Side-chain swaps in a minibinder against a putative acetyltransferase protein

Target sequence: MTWTIRPPRAEDQEALADIYLSVRRETFVWVDPGKFHREDFAAHTNGETIFVCEHADGRLAGFLSLWPEDDFIHMLYISSEFQGVGAGTALLRSLPQWPQHKYRLKCLVNNRRAKAFYLSHGFQVTGNGASPEGDYEELSFFPV

Starting binder: QEFIEVDYYDLLVDLYNTYNDNLDKLSDEDKELLEILFRLAKKVHFTTHDEEEAQKKFYIFYMKLQAIKAKIQ

In silico complex, binder last:
């Protein structure tokens, strides 16, 4: 499977918004789906660095949104049809200076699949907290 | 837990997006303040684990953004 990891283009915005909307509705089943809107992608990622994962046939498989000032992975979203075939790994490995750079994220306790993914890539639990969306753990990647 | 409590981070993001959509109506000084406060809010949002402490900071940032006059009307 060959993935192209690249910056977003203007023509990607609709597809990225669709991925963000559909995956949130599928993943956060404890949240009223009416709270998720197409406009949320642009609003929630404004000012952040985005990496797009493109399949060989031109479809977008997912994206990663990074807040580089604090080495924070804000989002890693893979559409359901491309899950489990390496798109998330490709995005993660495309982070600047990976694996020689520290990264961190917050992972909701209820999102067990995401936690398993990050742990399998060498992230460690380094903290916890609560948010309006639920309890979360801080996961950190330390350079080897 | 209160799902309808005021979340000052969400109010900050909404206000930032409103001003950012109307940048042509803001002075260079106000644009700089807007960006500084937004980046500080992002830093607190991503790096602070104590939600009560974070909300106190978001409130302060929100009030500072509110002080930018209604120049976009």
């Amino acid at each position: 499977m060959t993935w192209t990891i690249r910056p977003p283009r203007a023509e990607d915005q609709e597809a990225l918004a669709d991925i963000y909307l559909s995956v949130r509705r599928e993943t956060f089943v404890w949240v009223d789906p009416g709270k998720f809107h197409r406009e949320d992608f642009a609003a929630h990622t404004n000012g952040e660095t985005i990496f797009v994962c493109e399949h060989a046939d031109g479809r977008l498989a997912g994206f990663l949104s990074l807040w580089p000032e604090d080495d924070f992975i804000h989002m890693l979203y893979i559409s359901s049809e491309f899950q489990g075939v390496g798109a998330g790994t490709a995005l993660l490995r495309s982070l600047p200076q990976w694996p020689q750079h520290k990264y961190r994220l917050k992972c909701l306790v209820n999102n067990r699949r995401a936690k398993a993914f990050y742990l399998s890539h060498g992230f460690q639990v380094t903290g916890n907290g609560a948010s309006p969306e639920g309890d979360y753990e801080e996961l950190s990647f330390f350079p080897v | 837990q209160e799902f309808i409590e005021v979340d000052y981070y969400d109010l900050l993001v909404d206000l930032y997006n409103t001003y950012n959509d109307n940048l042509d109506k803001l002075s260079d000084e106000d644009k700089e303040l807007l960006e500084i406060l937004f980046r500080l809010a992002k830093k607190v949002h991503f790096t602070t684990h104590d939600e009560e402490e974070a909300q106190k900071k978001f409130y302060i940032f929100y009030m500072k953004l509110q002080a930018i006059k209604a120049k976009i009307q």

Nothing here was measured, and every structure and outcome came from computational prediction.

Mutant 1. Binder Phe38, in helix 2, was swapped to His. The phenyl ring had rested against target Asn46. The mutant came out far ahead of the starting design in the prediction and became the reference. His38 kept that contact, and a polar ring may suit an amide neighbor better. Elsewhere, binder Tyr9 gained packing on target His44 and a hydrogen bond to target His74, while binder Asp7 drew near the like-charged target Glu133. Binder Asn17 lost its hydrogen bond to target Asn46, and binder Thr47 left target Arg104.

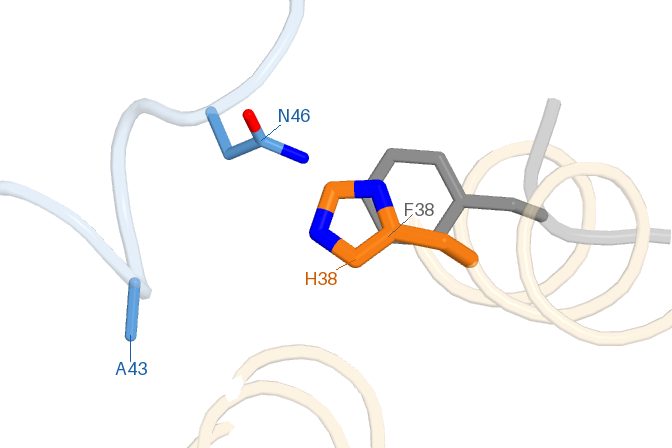
Phe38 to His beside target Ala43 and Asn46, with the old side chain gray, the new one orange and target residues blue. Here and below, any dashes link polar atoms that lie close in one sampled model; the text counts only contacts that most of the models share.

Mutant 2. Binder Tyr16, which lay in helix 1 against target Ala42, Ala43 and Asn46, was changed to Phe. In silico, this underperformed the reference by a wide margin. No reliable binding pose emerged. Only the hydroxyl had been removed, suggesting that the polar tip mattered, although no hydrogen bond from it had been seen.

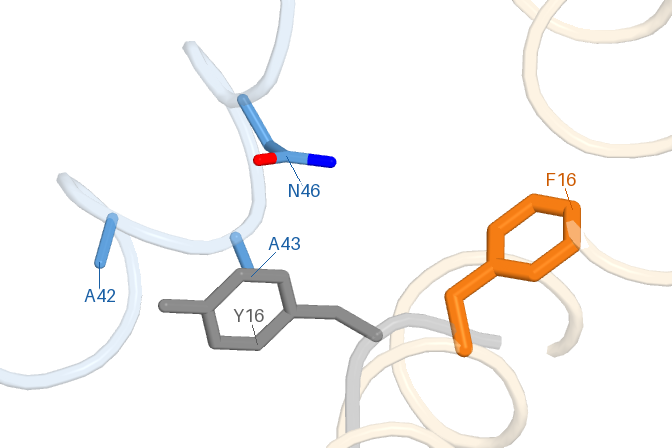
Tyr16 to Phe, overlaid on the reference pose, with target Ala42, Ala43 and Asn46.

Mutant 3. Binder Tyr16 to Gln replaced the same ring on target Ala42, Ala43 and Asn46. The prediction put it behind the reference. Gln16 touched only target Ala43, hydrogen-bonding to its backbone. Binder Val13 lost target Ala43, and binder Lys42 traded packing on target Glu48 for a hydrogen bond to the target Asn46 backbone. A polar end may have preserved the pose without replacing the ring's broad contact.

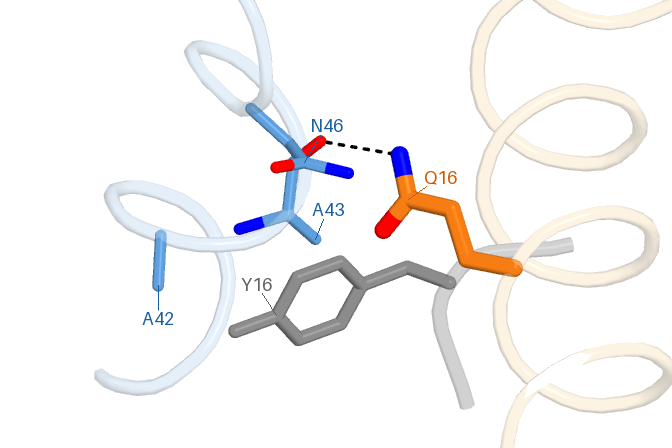
Tyr16 to Gln with target Ala42, Ala43 and Asn46.

Mutant 4. Binder Lys42, in helix 2, became Trp. The lysine had formed a salt bridge with target Glu48, hydrogen-bonded to the target His44 backbone and leaned on target Glu48 and Trp67. The mutant fell far behind in the prediction. It could not be placed on the target with confidence, probably because a bulky, neutral indole could not reproduce the reach and charge of lysine.

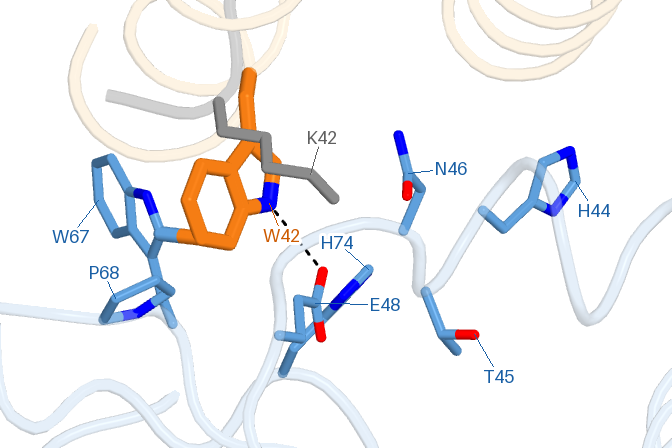
Lys42 to Trp among target residues including His44, Glu48 and Trp67.

Mutant 5. Binder His49 to Asn altered a loop residue, just past helix 2, that had packed against target Glu138. It outperformed the reference in silico and replaced it, with His38 carried along. Asn49 hydrogen-bonded to target Tyr136 and Glu138. The compact amide seemed better placed than the imidazole to meet the hydroxyl and carboxylate on these target strands.

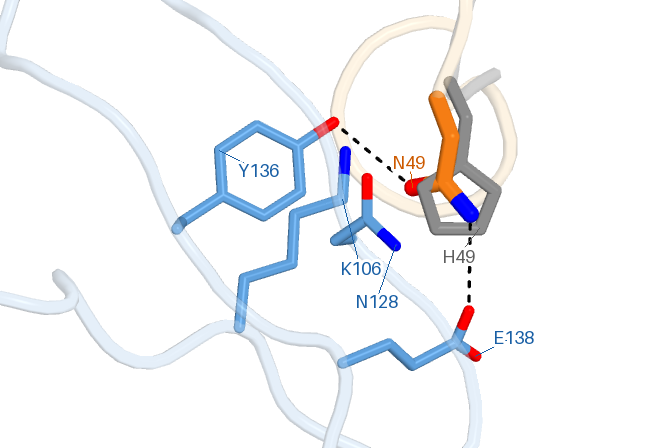
His49 to Asn with target Lys106, Asn128, Tyr136 and Glu138.

Mutant 6. Binder Tyr16 to Phe was made on the updated reference, where the tyrosine still covered target Ala42, Ala43 and Asn46. It came out far behind in the prediction. As before, the pose was uncertain, so the apparent need for the hydroxyl held with either residue at binder position 49.

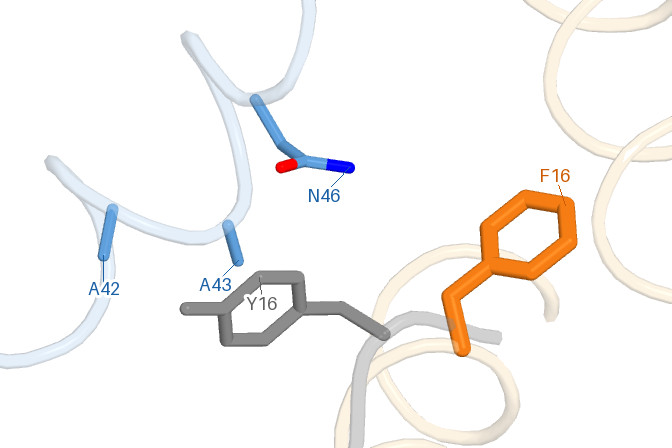
Tyr16 to Phe, overlaid on the reference pose, near target Ala42, Ala43 and Asn46.

Mutant 7. Binder His45, late in helix 2, was swapped to Ser. Its backbone had hydrogen-bonded to target Lys106. The mutant badly underperformed in silico, yielding no dependable pose. Serine has the same backbone groups, so the contacts did not explain this. Its weak helix preference may have unsettled the end of the helix.

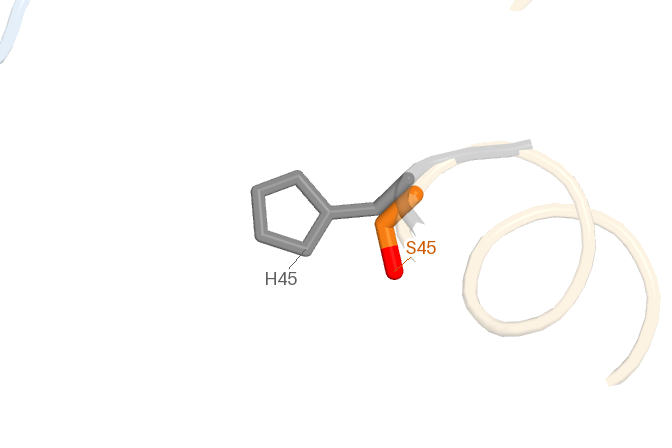
His45 to Ser, overlaid on the reference pose, with no target residue near enough to draw.

Mutant 8. Binder Thr48 to Ile changed a loop residue whose backbone also hydrogen-bonded to target Lys106. The prediction left this mutant far behind the reference. The bond survived, but binder Tyr9 lost target His44 and His74, and binder Tyr16 lost target Ala42. A purely nonpolar side chain here may have shifted how the binder sat, though the route to those distant losses was unclear.

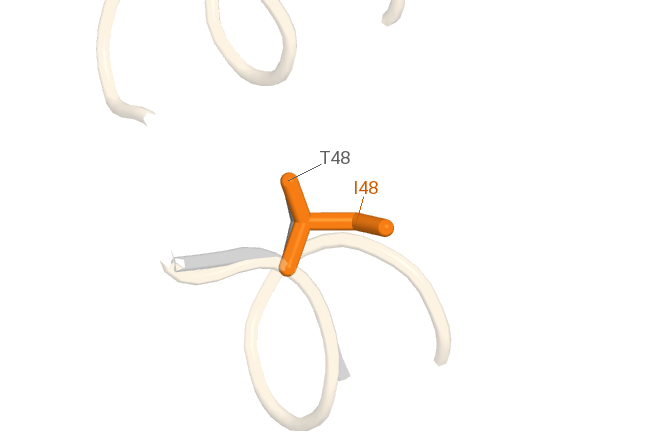
Thr48 to Ile, with no target residue near enough to draw.

Mutant 9. Binder Tyr8, in helix 1, had no consistent contact with the target and was replaced by Val. The mutant came out ahead in the prediction and became the reference, retaining His38 and Asn49. Val8 made no lasting contact either, but binder Tyr9 now packed on target His74. Binder His38 and Lys42 gained hydrogen bonds to the backbones of target Ala43 and Asn46, respectively, while that lysine stopped packing on target Glu48. The benefit was presumably indirect, through a small resettling of the helices.

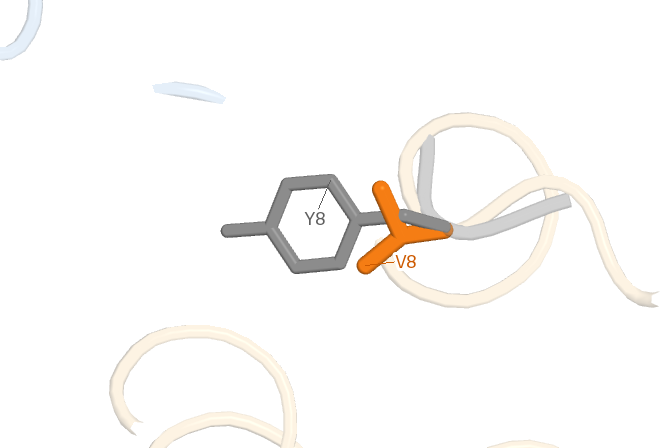
Tyr8 to Val, with no target residue near enough to draw.

Mutant 10. Binder Phe46, in helix 2, was changed to Leu. Its ring had nestled against target Trp67, Phe72 and His74, and its backbone had hydrogen-bonded to target Arg104. In silico, the mutant underperformed severely. No trustworthy pose was found. Leucine is hydrophobic too, but its shorter, branched shape probably fitted this aromatic patch poorly.

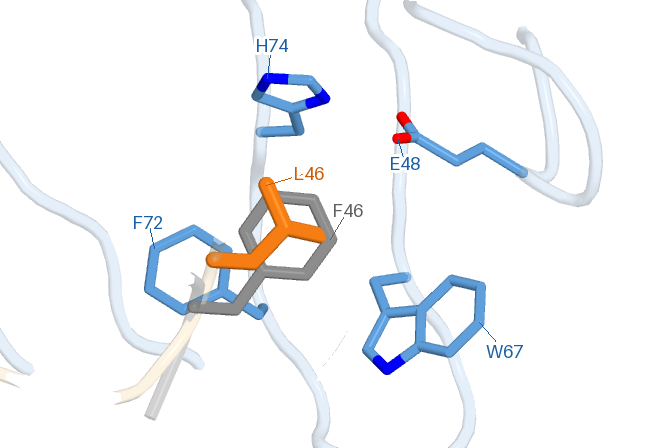
Phe46 to Leu with target Glu48, Trp67, Phe72 and His74.

Mutant 11. Binder Phe46 to Gln put an amide where the ring had met target Trp67, Phe72 and His74. This came out far behind in the prediction, with its placement unresolved. Burying a polar group among those rings would likely cost hydrogen bonds to water while returning little packing.

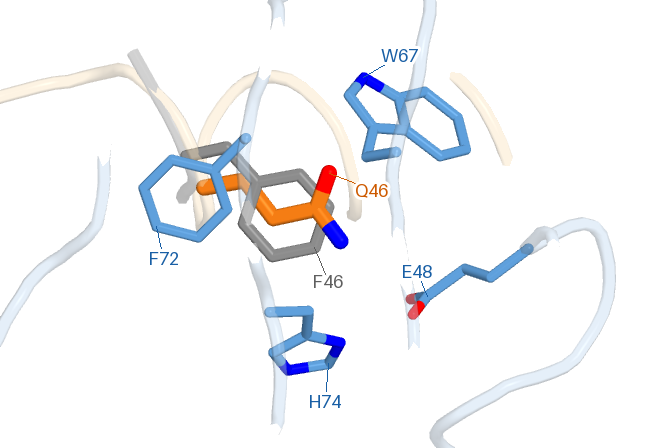
Phe46 to Gln, overlaid on the reference pose, with target Glu48, Trp67, Phe72 and His74.

Mutant 12. Binder Thr47, which ended helix 2 and touched target Asp70, became Arg. The mutant greatly underperformed the reference in silico. It had no convincing pose, despite the chance of pairing with the aspartate. Arginine may have been too long for the space, or repelled by target Arg104 and Lys106 nearby.

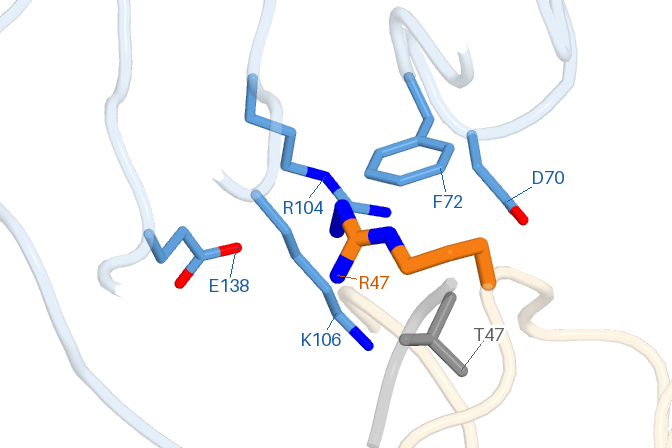
Thr47 to Arg with target Asp70, Phe72, Arg104, Lys106 and Glu138.

Mutant 13. Binder Lys42 to Glu reversed the charge of a residue that had paired with target Glu48, lain on target Trp67 and hydrogen-bonded to the backbones of target His44 and Asn46. The prediction placed it far behind and gave no secure pose. A carboxylate would be expected to repel target Glu48 and could not donate hydrogen bonds to backbone carbonyls.

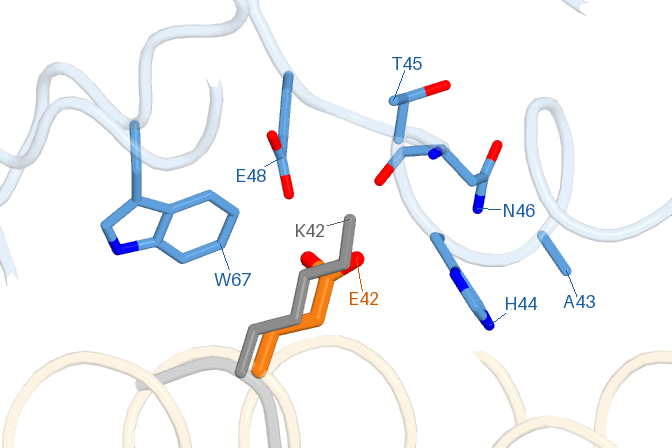
Lys42 to Glu, overlaid on the reference pose, with target residues including His44, Asn46, Glu48 and Trp67.

Mutant 14. Binder Thr48, its backbone bonded to target Lys106, was swapped to Tyr. The mutant ran about level in the prediction, and the reference stayed. The Tyr48 backbone hydrogen-bonded to target Lys106 and Tyr136. Binder Arg39 gained a salt bridge with target Glu69, while binder Asn49 lost its bond to target Glu138, so the changes may have canceled. Bulk was evidently tolerated, and the hydroxyl shared by Thr and Tyr may be what Ile lacked.

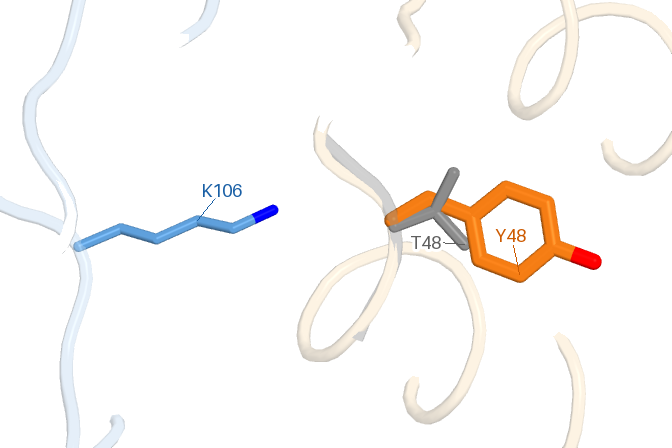
Thr48 to Tyr with target Lys106.

Mutant 15. Binder Glu5, in the loop before helix 1, only grazed target Pro132 and was changed to Tyr. In silico it performed much like the reference and was not kept. Tyr5 packed on the proline, and binder Arg39 formed a salt bridge with target Glu69. Aromatic rings often stack well on proline, but this contact was perhaps too peripheral to matter.

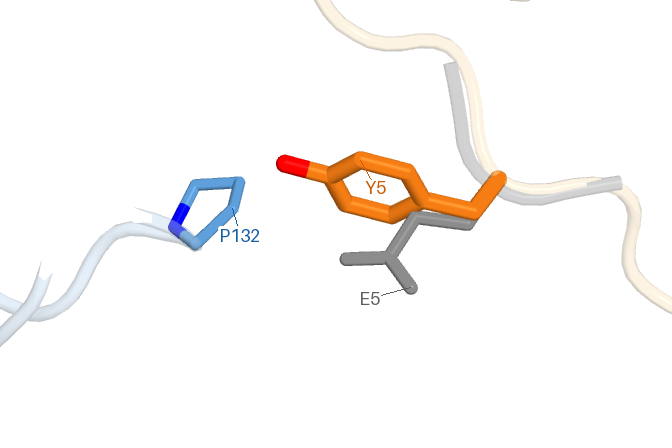
Glu5 to Tyr with target Pro132.

Mutant 16. Binder Phe46 to Met exchanged the ring on target Trp67, Phe72 and His74 for a flexible thioether. It underperformed the reference in silico. Met46 nevertheless kept those contacts and the backbone hydrogen bond to target Arg104. An unbranched, nonpolar chain could probably mold itself to the patch better than Leu or Gln, while lacking a ring's flat face.

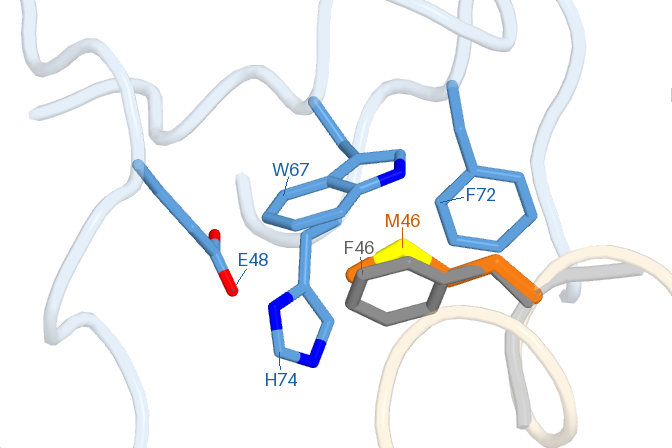
Phe46 to Met with target Glu48, Trp67, Phe72 and His74.

Mutant 17. Binder Glu5, at the fringe of target Pro132, was replaced by Met. The prediction showed essentially no change, and the reference stood. Met5 found no stable partner, although binder Asp10 gained a salt bridge with target Lys35. As with Tyr, the position seemed to contribute little.

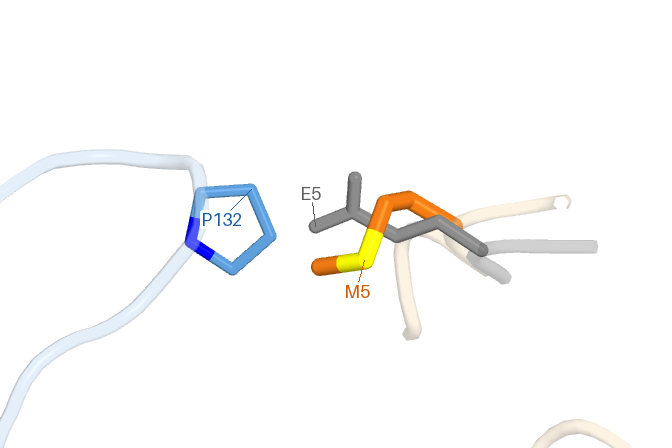
Glu5 to Met with target Pro132.

Mutant 18. Binder Phe46 to Val put a small, branched side chain in place of the ring against target Trp67, Phe72 and His74. The mutant came out far behind in the prediction. Its pose was indeterminate. Valine was probably too short to reach across the patch, and it also tends to disfavor helices.

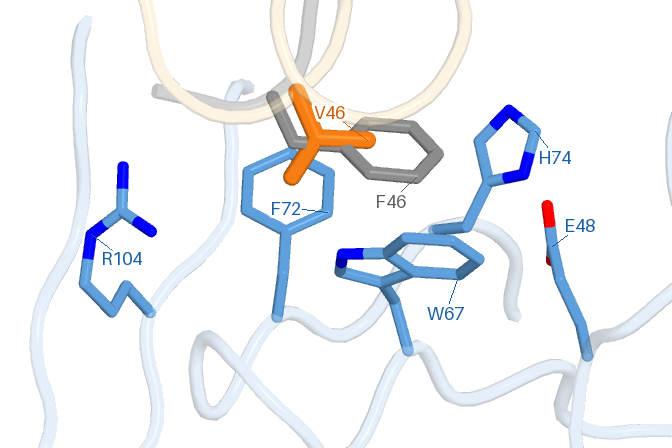
Phe46 to Val, overlaid on the reference pose, with target Glu48, Trp67, Phe72, His74 and Arg104.

The best design was mutant 9, carrying the binder swaps Tyr8 to Val, Phe38 to His and His49 to Asn. It came out far ahead of the starting design in the prediction, with a confidently modelled interface.

Final binder: QEFIEVDVYDLLVDLYNTYNDNLDKLSDEDKELLEILHRLAKKVHFTTNDEEEAQKKFYIFYMKLQAIKAKIQ

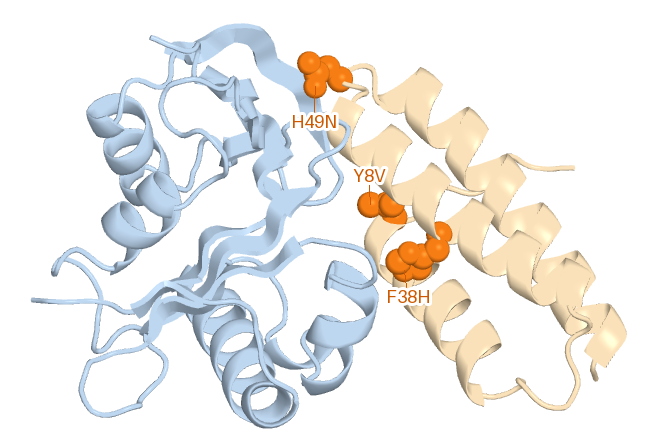
The final complex, with the target pale blue, the binder pale orange and side chains that differ from the start as orange spheres.

Against this target, the predictions favored a binder anchored by Phe46 on target Trp67, Phe72 and His74, and by the positive charge of Lys42 beside target Glu48 and the neighboring backbone. Binder position 16 did best as Tyr, offering both a ring and a polar tip to target Ala42, Ala43 and Asn46. Polar side chains were preferred at binder positions 38 and 49, with His meeting target Ala43 and Asn46, and Asn meeting target Tyr136 and Glu138. Binder Tyr9 on target His44 and His74, and binder Lys43 paired with target Glu69 and Asp70, also contributed contacts but were never varied.

The predictions argued against replacing binder Phe46, especially with a branched or polar residue, and against Trp or Glu at binder position 42 or Phe or Gln at 16. The end of the binder's helix 2 was also sensitive: His45 and Thr47 were better left than changed to Ser and Arg, and position 48 accepted Thr or Tyr but not Ile. Binder position 8 favored Val over Tyr despite lying off the interface, while added contact at position 5 brought no predicted gain.